The target is an ABM domain-containing protein from Novosphingobium.

Target sequence: MAIGGLVRLVPKPGAEAELLERVRDIVEDVRGEPGNVVAYVLRDDANPDDVLMFELFADDAAIAAHRAAPHSHEKGPKIAALLAKPMESQFVETRESLG

Starting nanobody, numbered sequentially rather than by an antibody scheme: EVQLVESGGGLVQPGGSLRLSCAASGRTFLINAMAWFRQAPGQEREFVAGIDQDGDTILYADSVRGRFTNSRDNSKNTLYLQMNSLRAEDTAVYYCAAELGLYNFVSAEEESYSYWGQGTLVTVSS

In silico complex, binder last:
């Protein structure tokens, strides 16, 4: 069972391009984590300046490792500084495979 | 799906100490930022202290810096506030707050926190 979330990042006016670049950069690091299942940077057609991240991890230990990773500590606050409001997250887990 | 329960409030004399605890339950492995806020009668709720998931970044309101120590024990899913050198102006209901997240963060902004306890009353009587 994989666990993760869809995260919405809303940039401050004028920070749109820098936000996308920094999110792409950290997502590459996340894909390198042993417990990462997938990590995507997504565009919301209805809100094209927003950046969405979709990330799944193998288990809660993988999430703990992700949050403790050097790139999370080093790059996360720089991303947060570009946001007009706090990150909005919808946490998900995979449904059990039937087959 | 996260519940927070504060404890440790009470009556204390000026200059005294109290230790507040906040026990988290539910989907605690998703808890990221945790914080203490307080509200005195007739006042807006104000930030007291915040702590990120690993305890690497700890924020304090200027009015409490040097007197209060914010800490957490993730093995017990518990947030602590050690309050020393208490003053009459510290009298308030103290609230524990938490927010879930995949990225380590901390915030002094009330709007950053989706989960709140019911509060514990601290009275500093002079």
């Amino acid at each position: 069972m994989a666990i993760g979330g869809l995260v919405r990042l809303v940039p401050k006016p004028g920070a749109e391009a820098e936000l996308l670049e920094r999110v792409r950069d950290i997502v590459e690091d996340v894909r390198g984590e042993p417990g990462n299942v997938v990590a995507y940077v997504l565009r919301d057609d209805a809100n094209p300046d927003d950046v969405l991240m979709f990330e799944l991890f193998a288990d809660d230990a993988a999430i703990a490792a992700h949050r403790a990773a050097p790139h999370s500590h080093e790059k996360g606050p720089k991303i947060a500084a570009l946001l007009a409001k706090p990150m909005e997250s919808q946490f998900v887990e995979t449904r059990e495979s039937l087959g | 799906e996260v519940q927070l329960v504060e404890s440790g409030g009470g009556l204390v004399q000026p200059g005294g100490s109290l230790r507040l605890s906040c026990a988290a339950s539910g989907r605690t492995f998703l808890i990221n930022a945790m914080a203490w806020f307080r509200q005195a009668p007739g006042q807006e709720r104000e930030f007291v202290a915040g702590i990120d998931q690993d305890g690497d970044t700890i924020l304090y309101a200027d009015s409490v810096r040097g007197r209060f120590t914010n800490s957490r024990d993730n093995s017990k899913n518990t947030l602590y506030l050690q309050m020393n050198s208490l003053r009459a102006e510290d009298t308030a209901v103290y609230y524990c707050a938490a927010e879930l997240g995949l990225y380590n963060f901390v915030s002094a902004e009330e709007e950053s926190y989706s989960y709140w306890g019911q509060g514990t009353l601290v009275t500093v009587s002079s």

All structures and binding outcomes here are computed predictions, not measurements.

Q: In the starting binder, our first template, CDR3 Leu102 packs against target Phe57, Ile63 and Phe91. Binder Tyr103 contacts target Ile26, Met53 and His66 and hydrogen-bonds to Glu55. Do L102Q and Y103N tighten or loosen the modelled complex?

A: They loosen it, leaving no reliable pose. These polar amides probably cannot replace the hydrophobic packing.

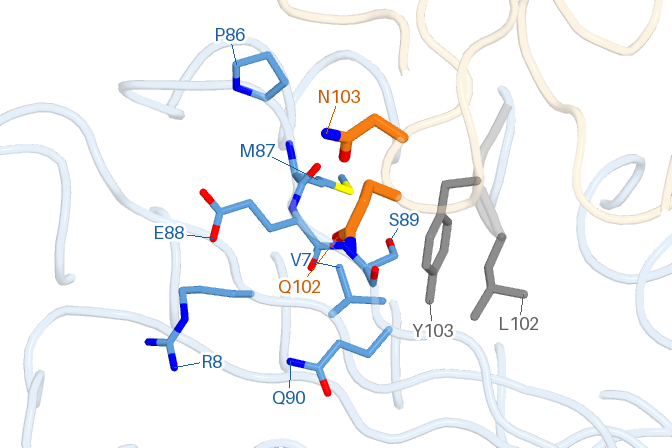
L102Q and Y103N overlaid on the template's pose near target Val7 and Met87, with old side chains gray, new ones orange and target residues blue. In every panel, a dashed line is a polar contact in that particular model; the discussion ignores those that don't recur across predictions.

Q: Binder Gln53 in CDR2 rests against target Arg67, while Ala108 in CDR3 has no lasting contact. Should Q53E and A108P go into affinity maturation?

A: They are optional; predicted binding seems unaffected, and the template stays. Glu53 still touches Arg67, with no evident benefit from its opposite charge.

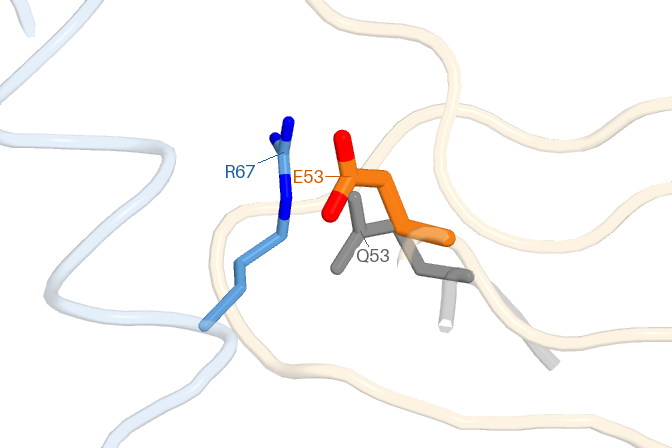
Q53E beside target Arg67.

Q: Binder Phe29 in CDR1 lies against target Ile3, Asp60 and Ile63. How does F29P, with Q53R beside target Arg67, change predicted affinity?

A: It probably stays unchanged, and the template is kept. Pro29 loses that packing and Arg53 nears a like charge, but new contacts, including a salt bridge from binder Arg27 to target Asp60, may compensate.

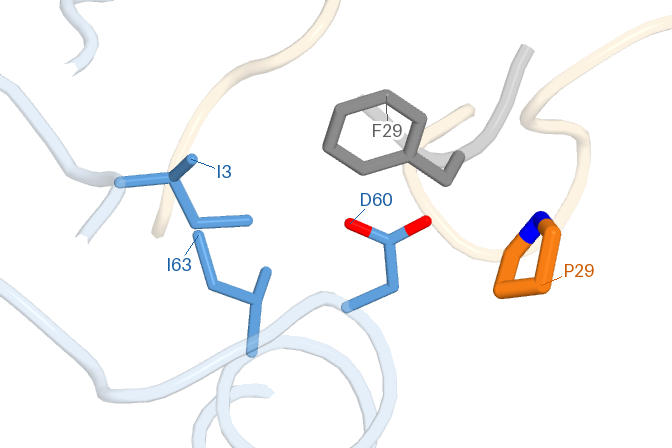
F29P near target Ile3, Asp60 and Ile63.

Q: Binder Asp54 in CDR2 hydrogen-bonds to target His73, while binder Phe29 and Leu102 both touch target Ile63. Do F29M, D54N and L102N tighten or loosen the modelled complex?

A: They loosen it, and the mutant cannot be placed with confidence. A polar residue in Leu102's hydrophobic site is a plausible cause, though it is not tested alone.

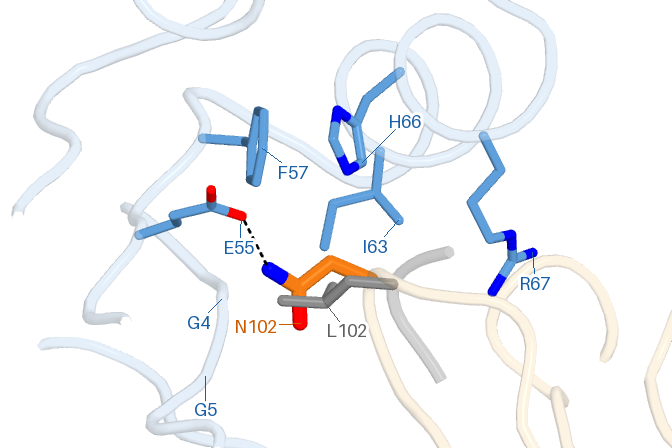
L102N among target Phe57, Ile63 and His66.

Q: Binder Leu30 in CDR1 touches target Phe91, while binder Asp54 and Tyr103 hydrogen-bond to target His73 and Glu55, respectively. Should L30R, D54E and Y103R go forward?

A: No; they seem to undermine predicted binding. No dependable pose emerges, perhaps because charged arginines are costly to bury against nonpolar surfaces.

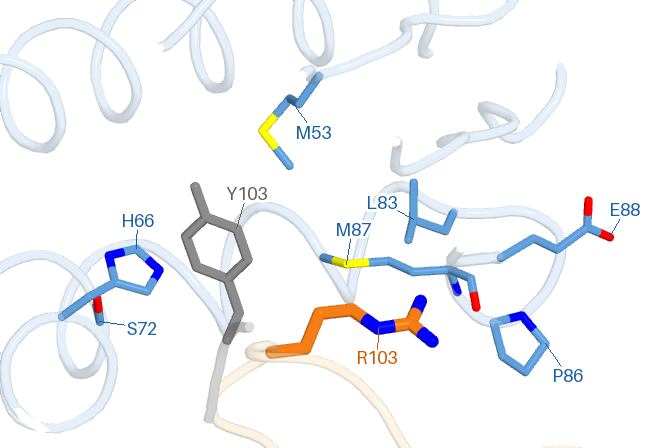
Y103R overlaid on the template's pose near target Met53, His66 and Met87.

Q: Binder Leu100 and Leu102, both in CDR3, meet target Phe91. How do L100I and L102Q change predicted affinity?

A: They probably lower it, and the pose becomes uncertain. Isoleucine preserves hydrophobic character, so suspicion falls on the polar Gln102.

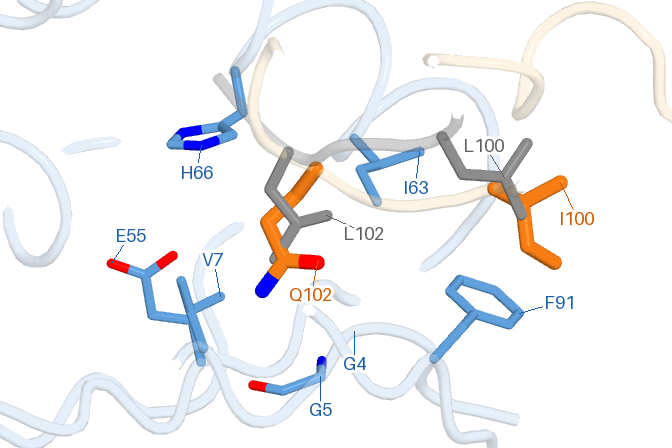
L102Q and L100I near target Ile63, His66 and Phe91.

Q: Binder Ile31 in CDR1 has a backbone hydrogen bond to target Arg67, and binder Tyr103 reaches target Ile26 and Glu55. Do I31T and Y103N tighten or loosen the computed complex?

A: They loosen it, with no trustworthy pose. Threonine could keep a backbone bond, so losing the aromatic ring at 103 is the likelier cause.

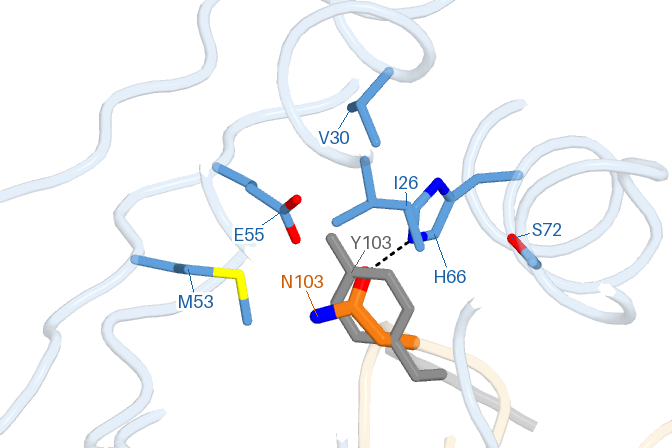
Y103N among target Ile26, Met53 and Glu55.

Q: Binder Gln53 touches target Arg67, and binder Tyr103 sits among target Ile26, Met53, Glu55 and His66. Should Q53W and Y103W go into affinity maturation?

A: Yes; they seem to boost predicted binding, and this mutant becomes the template. Trp103 keeps the Glu55 hydrogen bond and adds target Val30, Ser72 and Met87, while Trp53 adds target Ala64 and Ala68. The larger rings probably cover more surface, though neither can be credited alone.

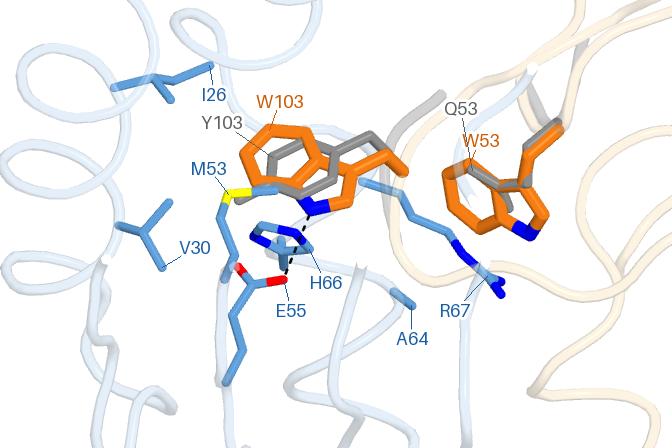
Y103W and Q53W with target Val30, Glu55, Ala64 and Arg67.

Q: Binder Ile31 bonds through its backbone to target Arg67, and binder Leu100 leans on target Phe91. How do I31W and L100K change predicted affinity?

A: They probably lower it. Both contacts persist, but binder Asp54 loses its packing and Asp56 its hydrogen bond at target His73. The added bulk or charge may shift CDR2.

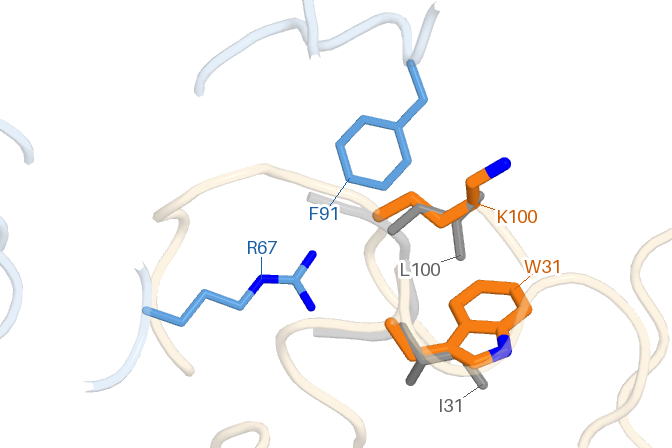
I31W and L100K with target Arg67 and Phe91.

Q: Binder Asp54 hydrogen-bonds to target His73, and Ser112 in CDR3 grazes target Pro86. Do D54Y and S112G tighten or loosen the modelled complex?

A: They loosen it. Tyr54 still touches His73 but bonds instead to the backbone of target Arg67, and binder Trp53 leaves target Ala64. Tyrosine may crowd its neighbour, or Gly112 may make CDR3 too flexible.

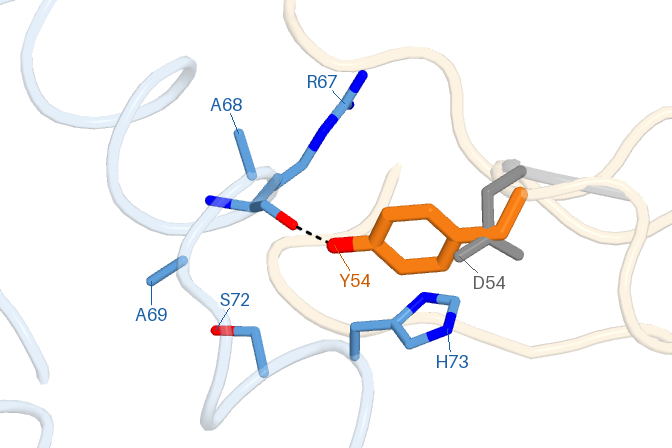
D54Y near target Arg67 and His73, with the template overlaid on the mutant's pose.

Q: In CDR3, binder Gly101 has a backbone bond to target Arg67, and binder Asn104 hydrogen-bonds to target Arg67 and His73. Should G101S and N104R go forward?

A: No; they appear to weaken predicted binding. Ser101 keeps its bond, but Arg104 only brushes the target, and binder Asp54 and Asp56 lose their bonds to His73. Arginine may be too long for this polar network.

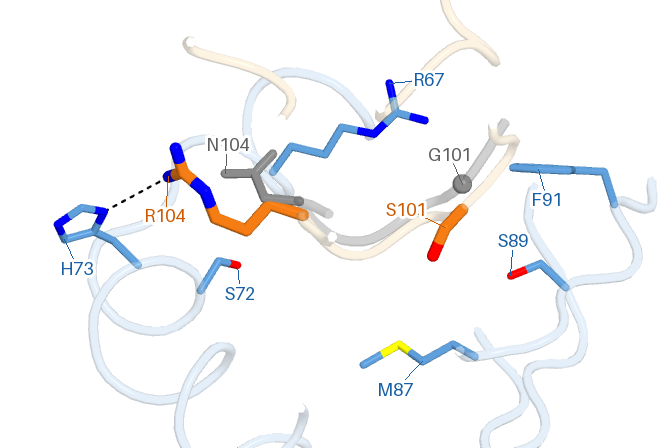
N104R and G101S near target Arg67, Ser72 and His73.

Q: Binder Asn32 in CDR1 skims target Arg67, binder Trp53 covers target Ala64, Arg67 and Ala68, and binder Trp103 fills the pocket around target Met53. How do N32Y, W53D and W103M change predicted affinity?

A: They probably lower it greatly, and no reliable pose remains. Removing both indole rings likely sacrifices broad packing and the hydrogen bond to target Glu55, though Tyr32 may contribute.

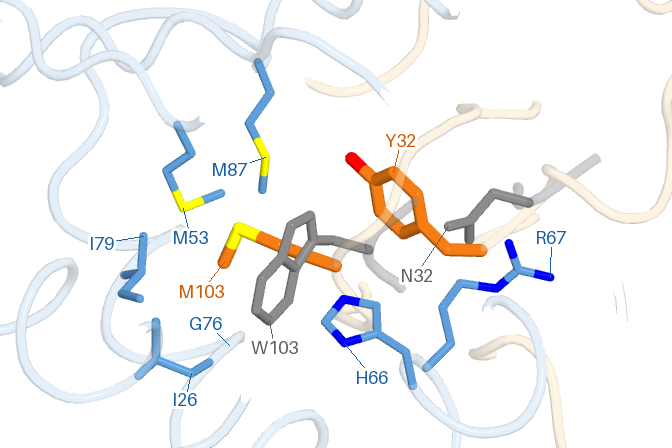
W103M and N32Y near target Ile26, Met53 and Arg67.

Q: Binder Phe29 touches target Ile3, Asp60 and Ile63, and binder Trp103 hydrogen-bonds to target Glu55 within its pocket. Do F29V and W103F tighten or loosen the modelled complex?

A: They loosen it. Val29 loses Ile3, while Phe103 loses the hydrogen bond and target Val30, His66 and Ser72. This suggests that position 103 benefits from size and a hydrogen-bond donor as well as aromaticity.

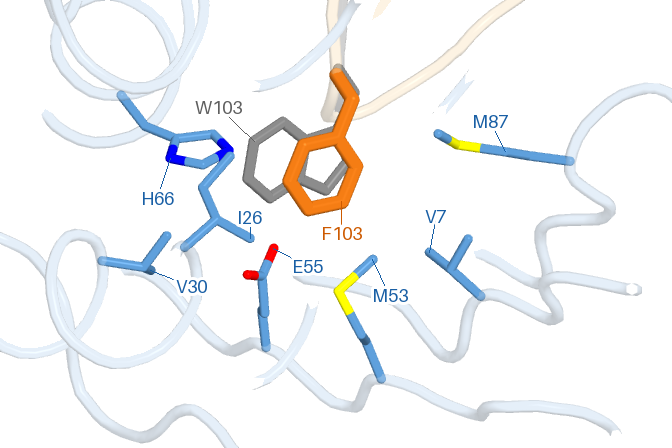
W103F among target Val30, Met53, Glu55 and His66.

Q: Binder Ile31 and Leu100 contact target Arg67 and Phe91, respectively. Should I31Y and L100S go into affinity maturation?

A: No; they seem to undermine predicted binding severely, leaving the pose unsettled. As with I31W and L100K, the cause could be bulk at 31, polarity at 100, or both.

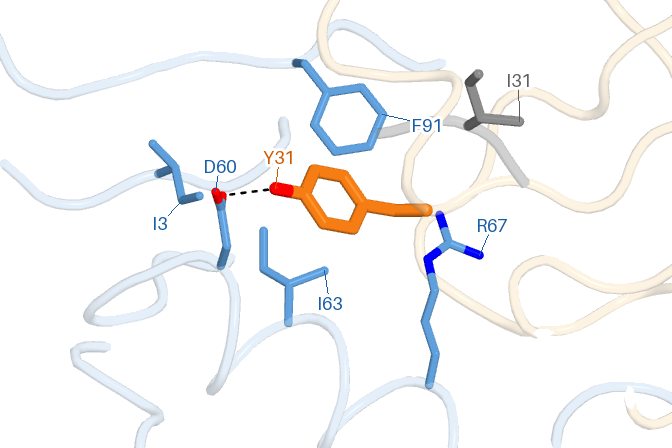
I31Y near target Ile63, Arg67 and Phe91.

Q: Binder Phe29 lies on target Ile3, Asp60 and Ile63, while Phe105 in CDR3 makes no consistent contact. How do F29L and F105Y change predicted affinity?

A: They probably raise it, and both join the template. Leu29 preserves the old contacts, and Tyr105 now packs against target Met87. That added surface may explain the gain, although the substitutions are not separated.

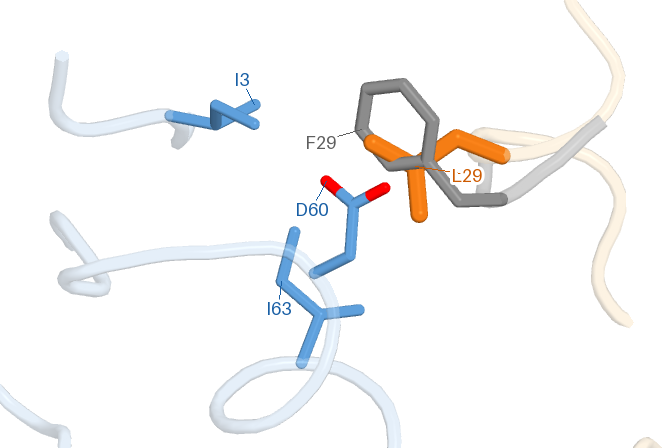
F29L beside target Ile3, Asp60 and Ile63.

Q: Binder Asn32 grazes target Arg67, binder Asp54 hydrogen-bonds to target His73, and binder Leu100 touches target Phe91. Do N32Q, D54G and L100I tighten or loosen the modelled complex?

A: They tighten it greatly in the model, giving a new template. Gln32 has no stable contact, Gly54 only brushes His73, and Ile100 keeps Phe91, so local contacts do not explain the gain. The loops may resettle: binder Arg27 gains a salt bridge to target Asp60, and binder Leu29 moves from target Ile3 and Ile63 to Ala61 and Ala64.

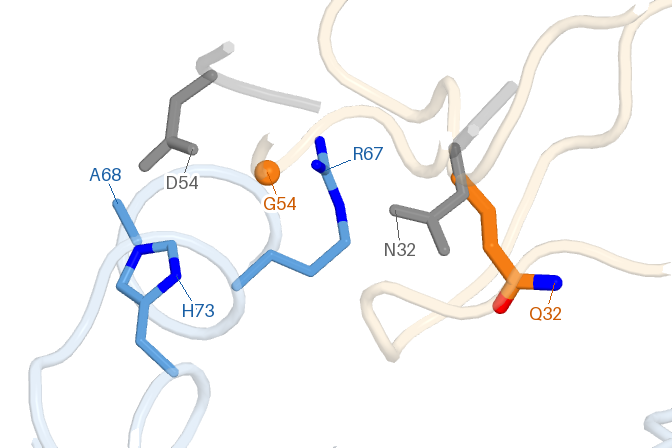
D54G and N32Q near target Arg67, Ala68 and His73.

Q: Binder Arg27 in CDR1 forms salt bridges with target Asp60 and Glu93, and binder Leu30 contacts target Asp60, Ile63 and Phe91. Should R27K and L30I go forward?

A: No; they seem to weaken predicted binding. Ile30 keeps its packing and gains a backbone bond to target Arg67, but Lys27 loses Glu93. Arginine's broader charged group probably spans the acidic pair better.

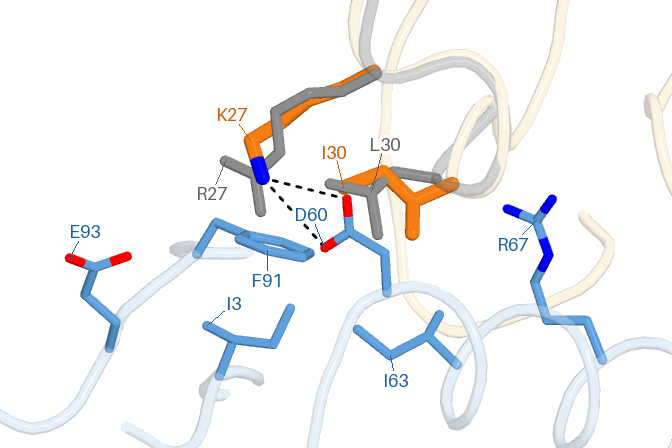
L30I and R27K with target Asp60, Phe91 and Glu93.

The best design carries F29L, N32Q, Q53W, D54G, L100I, Y103W and F105Y, and is predicted to bind far better than the starting nanobody.

Final sequence: EVQLVESGGGLVQPGGSLRLSCAASGRTLLIQAMAWFRQAPGQEREFVAGIDWGGDTILYADSVRGRFTNSRDNSKNTLYLQMNSLRAEDTAVYYCAAEIGLWNYVSAEEESYSYWGQGTLVTVSS

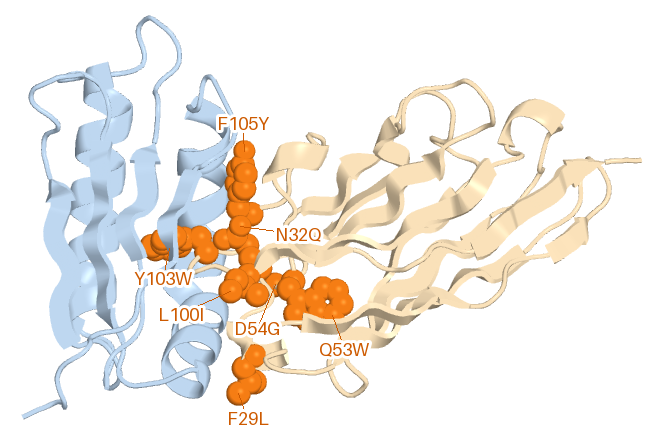
The final complex, with the target pale blue, the binder pale orange and substituted side chains as orange spheres.

The predictions favor a binder anchored by a hydrophobic CDR3. Leucine at 102 fits against target Phe57, Ile63 and Phe91, and isoleucine or leucine at 100 also meets Phe91. Tryptophan at 103 fills the pocket lined by target Ile26, Val30 and Met53 while hydrogen-bonding to Glu55. A compact, polar Asn104 bonds to target Arg67, and binder Tyr105 covers target Ala80, Pro86 and Met87.

Around this core, the models favor binder Arg27 bridging target Asp60 and Glu93, leucines at 29 and 30, CDR1 backbone bonds to target Arg67, and binder Asp56 bonding to target His73. Position 53 tolerates varied side chains, and 54 can be as small as glycine. Judging from combined substitutions, the changes to avoid are polar residues at 100 or 102, nonaromatic residues or phenylalanine at 103, bulky rings at 31 or 54, arginine at 104 and lysine at 27.